Scientist: What is the target here, and where on it does the binder sit? The target is a Fis family transcriptional regulator from Cyanobacteriota, possibly just one domain of it. The binder is a nanobody, numbered sequentially along its chain.
Target sequence: MEPVSLIVTALTAGAVAAAKDTAEKGVKDTYQGLKTLIKRKFANDALAQAMVEAKPEDIKKAEGLLKDKIVEAGVDKDNEITKLAQDLLDKLQEQPGGQQIITQNISNVKYAATSGTGNASISGITEHGTSKDD
Starting binder sequence: QVQLQESGGGLVQPGGSLRLSCAASGSIQSILGMGWYRQPPGKQREWVATIFKGGPELYADSVKGRFAISRDNAKNTVYLQMNDLKPEDTAVYYCNAYMKNGESWGQGTQVTVSS

The predicted pose of the binder on its target:
């Protein structure tokens, strides 16, 4: 998954996952750590900070501007941020229901609308930047 | 090439309401979002609220539940409805518009909440 899409997906899926009563401490901590690092990159941009804290639905609808701000501030070039975003998604994939959370919150509403496990496979999805045929 | 014209500021008592307007003209198709910032006396400019082209509305914590941002696409105008105004809401309010390669600002409109 390319870095900008990785970060946006981790923010949206992380927000959904961390809000669950059954969320593991590792998921909550990783999500909070991710938001903290990203907001530090946005220190002079209160709007961008508010977008990081927004509901997953609102992040998805405003995704274009958020992606532009991520690139502008160099958030996507920060290795600590991209590693933490990946760590969060890895932790989610290990949990019951975590893969479904990731699939429903990938940064493409059209993809989520086709729902079902067969349409949302991570290994074959071009929406993660690199296309892989079967 | 986006021009912004603000209106609706004035003097109001605590607990009162005002509605600010910001009319956009020029290259309005390039606008990704419009919003409001304010500069209280002796303080730095601070973000208040933004409405995105896709519809989402975001608010600073200090105004949530009291202020509402909205858009009239037919008039290319964004509104800020300010309710339950407090003396700390006293500021010059600036409209701004975000485009991919920059932003435009209005001239500012004074809001004074006098206790």
């Amino acid at each position: 998954m390319e870095p900008v899409s990785l970060i946006v997906t981790a923010l949206t899926a992380g927000a959904v996952a961390a809000a669950k009563d059954t969320a593991e401490k590792g998921v909550k901590d990783t999500y909070q750590g991710l938001k903290t690092l990203i907001k530090r990159k946005f220190a002079n941009d209160a709007l961008a900070q508010a977008m990081v804290e927004a509901k997953p639905e609102d992040i998805k609808k405003a995704e274009g501007l958020l992606k532009d701000k991520i690139v502008e501030a160099g958030v996507d070039k920060d290795n600590e941020i991209t590693k933490l975003a990946q760590d969060l998604l890895d932790k989610l994939q290990e949990q019951p229901g975590g893969q479904q959370i990731i699939t429903q919150n990938i940064s493409n509403v059209k993809y989520a609308a086709t729902s079902g496990t067969g349409n949302a496979s991570i290994s074959g999805i071009t929406e993660h930047g690199t296309s892989k045929d079967d | 090439q986006v021009q912004l014209q603000e209106s609706g500021g004035g003097l109001v008592q605590p607990g009162g309401s005002l509605r600010l307007s910001c009319a956009a003209s020029g290259s309005i198709q390039s606008i990704l979002g419009m919003g409001w910032y304010r500069q209280p006396p002796g303080k730095q400019r601070e973000w208040v609220a933004t409405i995105f082209k896709g519809g989402p509305e975001l608010y600073a914590d200090s105004v949530k539940g009291r202020f509402a941002i909205s858009r009239d696409n037919a008039k290319n105008t964004v509104y800020l409805q300010m309710n339950d105004l407090k003396p700390e809401d006293t500021a010059v309010y600036y409209c701004n518009a975000y485009m991919k390669n920059g932003e435009s600002w209005g001239q500012g409109t004074q809001v004074t909440v006098s206790s």

Colleague: The site is on the target's helices. Ala46, Leu47, Ala50, Met51, Ala62 and Leu65 give it a greasy surface, and Asp58, Lys61, Asp68 and Lys69 add charge around it. In the starting model, the binder's framework Trp47 covers the target's Ala46, Leu47 and Ala50. From CDR2, Thr50 meets Leu47, Phe52 reaches Met51, Ala62 and Leu65, Pro56 lies against Asp58 and Lys61, and Leu58 rests on Ala50 and Met51. All of this is computed: the structures and the binding effects are predictions, and no experiment stands behind them.

Scientist: The first step makes two edits to the binder: serine in place of Gln29 in CDR1, and leucine in place of Pro56 in CDR2. Gln29 has no steady contact with the target, while Pro56 touches Asp58 and Lys61. What would happen to binding?

Colleague: It would likely improve, so both edits enter the reference. Ser29 still has no steady contact, and Leu56 meets the same two target residues as the proline did. The contacts don't explain the predicted gain, and the pair can't be separated.

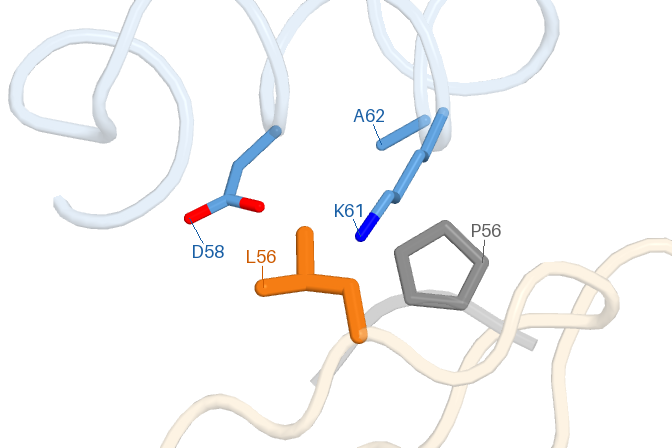
Close-up of leucine in place of Pro56, with the target's Asp58, Lys61 and Ala62; old side chain gray, new one orange, target residues blue. These views use one predicted model apiece and draw its polar contacts as dashes; the text counts only contacts that most of the models share.

Scientist: Next, lysine in place of Phe52. In the reference, this CDR2 phenylalanine packs against the target's Leu47, Met51, Ala62 and Leu65. Would the variant be preferred for engaging the target?

Colleague: No, the reference is predicted to bind far better, and it stays. The model gives no trustworthy placement for Lys52, so its new contacts can't be read. A likely reason is that a charged side chain is a poor replacement for an aromatic one on such a greasy patch.

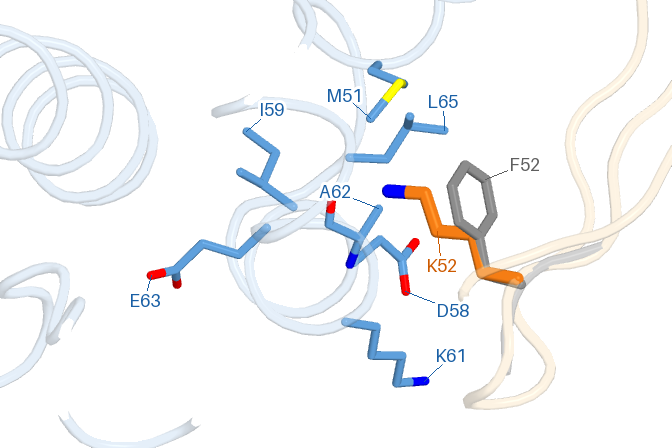
Close-up of lysine in place of Phe52, laid onto the earlier design's pose, with the target's Met51, Asp58, Ile59, Lys61, Ala62, Glu63 and Leu65.

Scientist: Now CDR3, with histidine in place of Tyr98. The tyrosine lies on the target's Leu47 and Leu65. Does the edit damage binding?

Colleague: It doesn't; binding is predicted to improve, and His98 joins the reference. The histidine keeps Leu65 and gains a hydrogen bond to the target's Asp68. That suggests a smaller, polar ring suits a spot where a greasy patch meets an acidic residue.

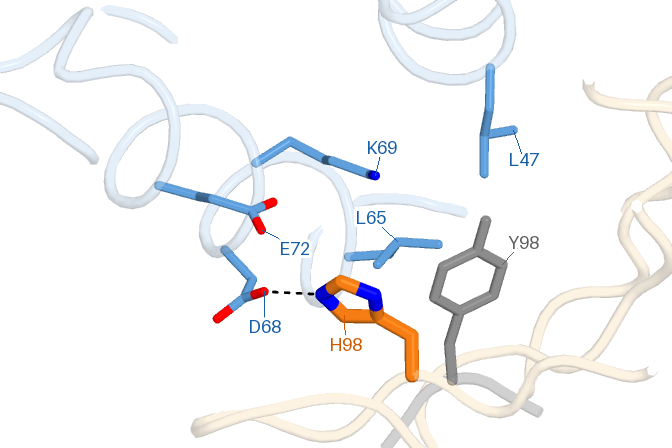
Close-up of histidine in place of Tyr98, with the target's Leu47, Leu65, Asp68, Lys69 and Glu72.

Scientist: Back to position 52, this time with tyrosine in place of Phe52, which touches the target's Met51, Ala62 and Leu65. Is it worth synthesizing if I want tighter binding?

Colleague: No, it is predicted to bind much worse, and the reference is unchanged. Again the model settles on no reliable pose. Tyrosine is close to phenylalanine in shape but adds a polar hydroxyl, which may be unwelcome among those nonpolar neighbors.

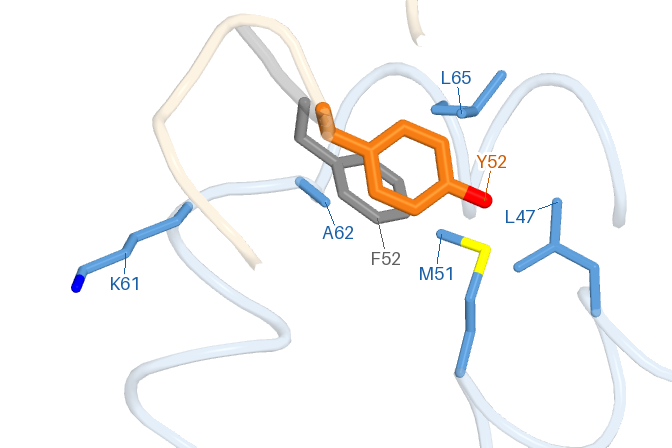
Close-up of tyrosine in place of Phe52, with the target's Leu47, Met51, Lys61, Ala62 and Leu65.

Scientist: Suppose that same tyrosine comes together with serine in place of Leu58. Phe52 has the contacts you just heard, and Leu58 rests on the target's Ala50 and Met51. What would happen?

Colleague: Binding would be expected to weaken a great deal, so the reference holds. Neither new residue has a dependable placement. Tyr52 alone is already predicted to be very costly, so this step can't show what Ser58 adds, though a small polar side chain does offer less greasy surface than leucine.

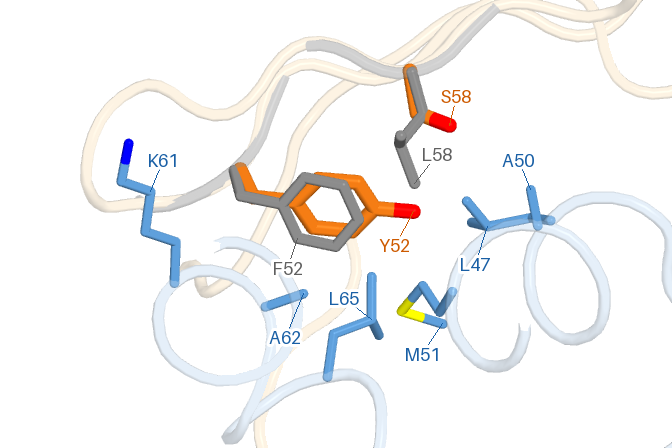
Close-up of tyrosine in place of Phe52 and serine in place of Leu58, laid onto the earlier design's pose, with the target's Leu47, Ala50, Met51, Lys61, Ala62 and Leu65.

Scientist: In CDR3, consider glycine in place of Asn101, which has only a glancing contact with the target's Asp68. Would that variant be preferred over the reference?

Colleague: Yes, it is predicted to bind better, and Gly101 is carried forward. The binder's backbone at 101 now hydrogen-bonds to Asp68. With no side chain in the way, glycine may let the backbone come close enough.

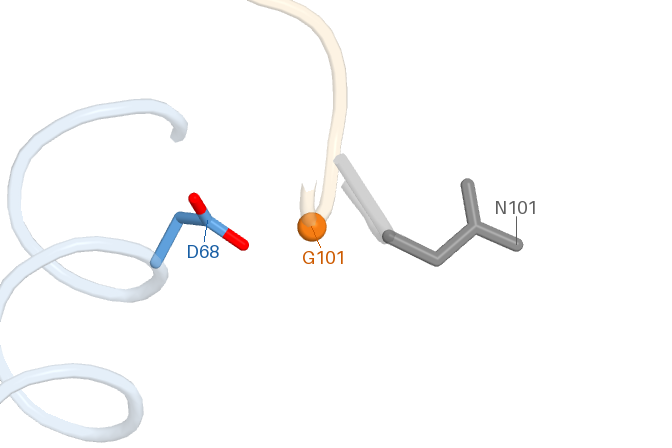
Close-up of glycine in place of Asn101, with the target's Asp68.

Scientist: The next step has two CDR3 edits: aspartate in place of His98 and arginine in place of Met99. His98 now packs on the target's Leu47 and Leu65, and Met99 just grazes Asp68. Do they damage binding?

Colleague: They do; binding is predicted to suffer badly, and the reference stays. Asp98 keeps Leu65 but loses Leu47, while Arg99 still only grazes Asp68. A negative charge near the target's own aspartate is a plausible problem, but the two edits aren't tested apart.

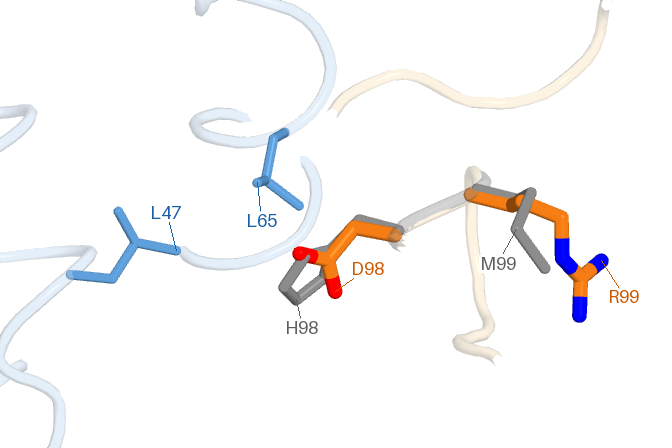
Close-up of aspartate in place of His98 and arginine in place of Met99, with the old binder laid onto the new pose and the target's Leu47 and Leu65.

Scientist: What about tyrosine in place of His98, restoring the starting residue now that Gly101 is present? The histidine sits on the target's Leu47 and Leu65. Is it worth synthesizing?

Colleague: No, it is expected to bind far worse, so His98 remains. Tyr98 touches the same two leucines, but contacts fade elsewhere: the binder's Leu32 leaves Leu65, and Leu56 leaves Lys61. The bulkier tyrosine may disturb how its neighbors settle.

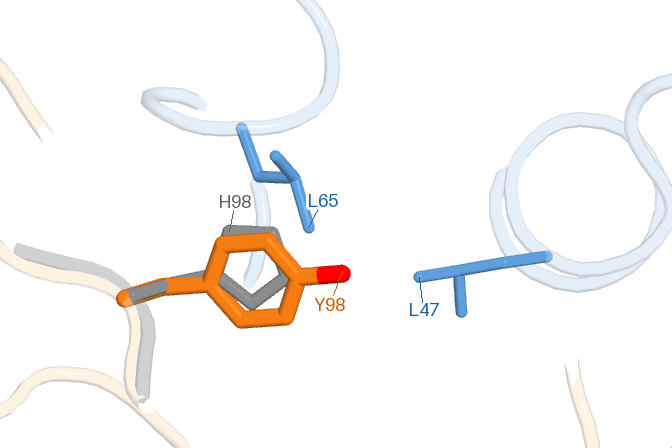
Close-up of tyrosine in place of His98, with the old binder laid onto the new pose and the target's Leu47 and Leu65.

Scientist: Suppose phenylalanine in place of Gly101 is introduced, where the glycine's backbone holds the target's Asp68. What would happen to binding?

Colleague: It is predicted to weaken, and Gly101 stays in the reference. The backbone hydrogen bond disappears, leaving Phe101 with only a marginal contact to Asp68. A large, nonpolar side chain likely has little to offer an acidic residue.

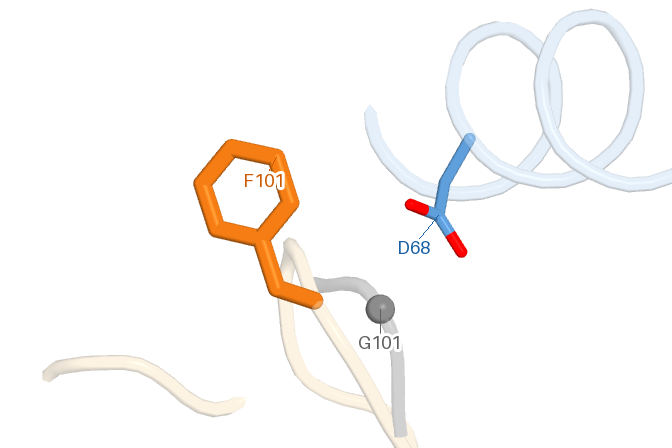
Close-up of phenylalanine in place of Gly101, with the target's Asp68.

Scientist: Then a pair: tryptophan in place of Phe52, and asparagine in place of Gly101. Phe52 packs on the target's Met51, Ala62 and Leu65, and Gly101 has its backbone bond to Asp68. Would this variant be preferred?

Colleague: No, the reference is predicted to bind far better. Neither new residue gets a credible placement. Tryptophan may be too large for the phenylalanine's place, but Asn101 also undoes an edit that had been predicted to help, so the loss can't be pinned on either one.

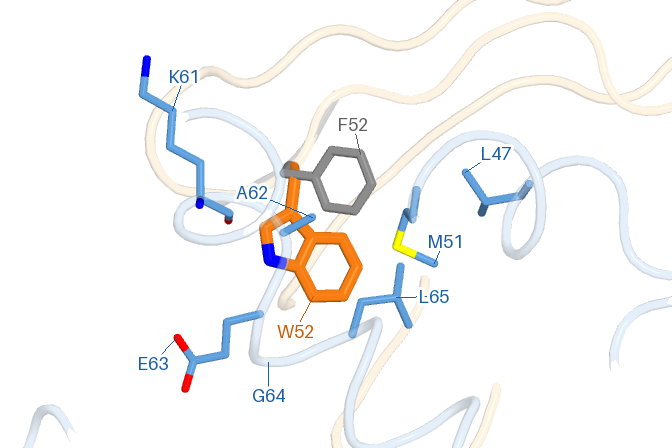
Close-up of tryptophan in place of Phe52, laid onto the earlier design's pose, with the target's Leu47, Met51, Lys61, Ala62, Glu63, Gly64 and Leu65.

Scientist: Next, alanine in place of Gly33 in CDR1 and tryptophan in place of Gly54 in CDR2. Neither glycine has a steady contact with the target. Do these edits damage binding?

Colleague: They don't; binding is predicted to be stable, and with no gain the reference is kept. Trp54 hydrogen-bonds to the target's Asp58 and packs on Lys61 and Ala62, while Ala33 touches nothing steadily. The pose shifts, though, and Leu56 loses Lys61, which may offset the new contacts.

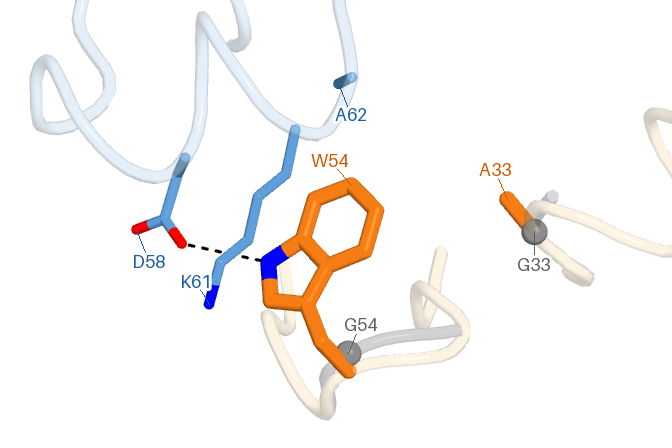
Close-up of tryptophan in place of Gly54 and alanine in place of Gly33, with the old binder laid onto the new pose and the target's Asp58, Lys61 and Ala62.

Scientist: Consider isoleucine in place of Leu56 with leucine in place of Met99. Leu56 touches the target's Asp58 and Lys61, and Met99 brushes Asp68. Is the pair worth synthesizing?

Colleague: No, the variant is predicted to bind worse, so the reference keeps Leu56 and Met99. Both new residues touch just what the old ones did. The contacts don't account for the predicted loss, and it can't be assigned to either edit.

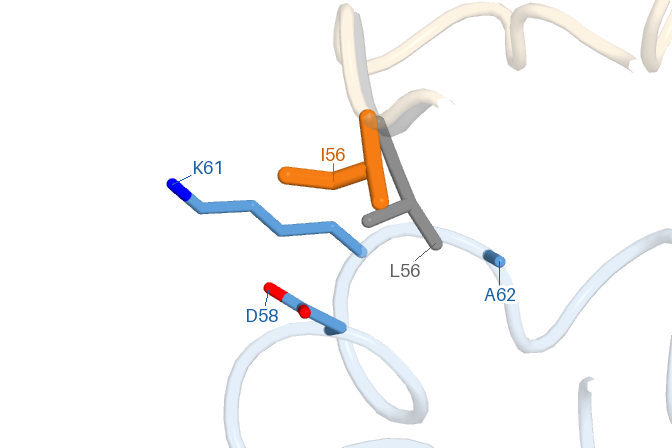
Close-up of isoleucine in place of Leu56, with the target's Asp58, Lys61 and Ala62.

Scientist: Suppose phenylalanine in place of Gly101 returns, now with proline in place of Glu103. The glycine's backbone bonds to the target's Asp68, and Glu103 lightly touches Lys69. What would happen?

Colleague: Binding is predicted to weaken, and the reference is unchanged. Phe101 and Pro103 both end up without steady contacts. Phe101 is predicted to be harmful alone, probably through the lost backbone bond, so what Pro103 contributes stays unknown.

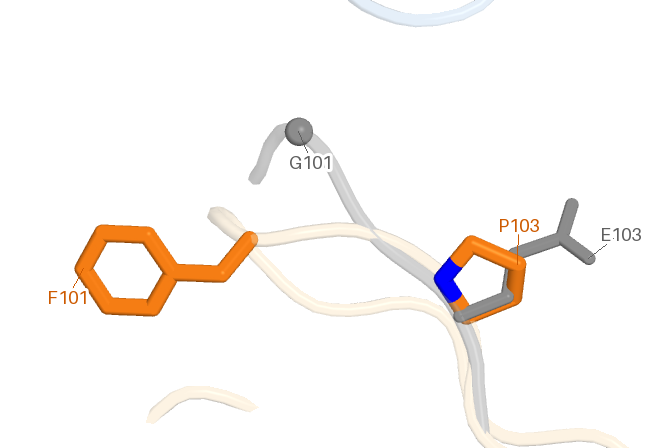
Close-up of phenylalanine in place of Gly101 and proline in place of Glu103, with the old binder laid onto the new pose.

Scientist: And isoleucine in place of Gly102, a CDR3 glycine with no steady contact? Would that be preferred over the reference?

Colleague: No; neither is predicted to bind better, so the reference stays. Ile102 makes no steady contact either. The pose shifts, and His98 gains a hydrogen bond to the target's Asp68 but gives up Leu47, a trade that may roughly cancel out.

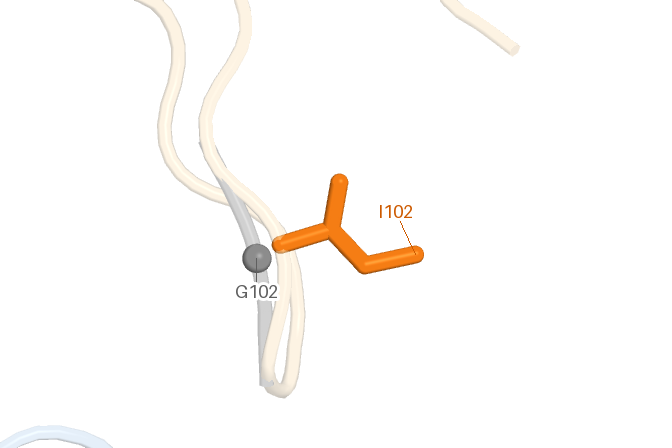
Close-up of isoleucine in place of Gly102, with the old binder laid onto the new pose.

Scientist: Now asparagine in place of Phe52 together with isoleucine in place of Leu56. Phe52 covers the target's Met51, Ala62 and Leu65, and Leu56 meets Asp58 and Lys61. Do they damage binding?

Colleague: They do; binding is predicted to suffer severely, and the reference stands. Asn52 hydrogen-bonds to the backbone of the target's Lys61 and keeps Ala62, but loses Met51 and Leu65. Ile56 holds the leucine's contacts. Around them, Leu58 swaps Ala50 for Leu47, and His98 swaps Leu47 for Lys69. One hydrogen bond probably can't repay the lost greasy contact, though the edits come as a pair.

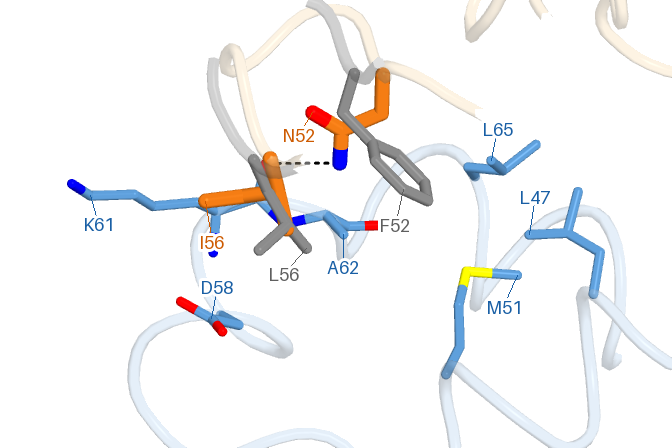
Close-up of asparagine in place of Phe52 and isoleucine in place of Leu56, with the target's Leu47, Met51, Asp58, Lys61, Ala62 and Leu65.

Scientist: Where does that leave the best design?

Colleague: It is the reference as it stands, with Ser29, Leu56, His98 and Gly101. It is predicted to bind far better than the starting binder, with a confidently modelled interface.
Final binder sequence: QVQLQESGGGLVQPGGSLRLSCAASGSISSILGMGWYRQPPGKQREWVATIFKGGLELYADSVKGRFAISRDNAKNTVYLQMNDLKPEDTAVYYCNAHMKGGESWGQGTQVTVSS

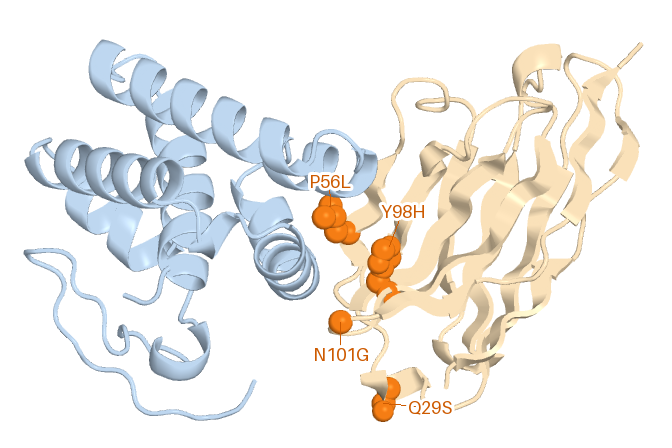
The whole final complex, with the target in pale blue, the binder in pale orange, and the side chains that differ from the start as orange spheres.

Scientist: So what does this target want from a binder?

Colleague: The predictions favor a greasy core with a few well-placed polar contacts at its edge. Phe52 is the clearest anchor: lysine and tyrosine each look very costly alone, and tryptophan and asparagine fare as badly in pairs. Keep a nonpolar aromatic of just that size against the target's Met51, Ala62 and Leu65.

Around it, Trp47, Thr50 and Leu58 cover the stretch from Ala46 to Met51, and Leu32 adds to Leu65. Of these, only Leu58 is ever edited, and never alone, so keeping them is the cautious choice. Leucine at 56 looks suitable beside Asp58 and Lys61, though every edit there comes with another.

At 98, histidine is favored over tyrosine in both directions, and aspartate looks poor, though it is tried only with Arg99. At 101, glycine is favored, probably because its backbone can reach Asp68; avoid phenylalanine there. Finally, don't count contacts alone: Trp54 adds several, yet its variant is predicted to be no better.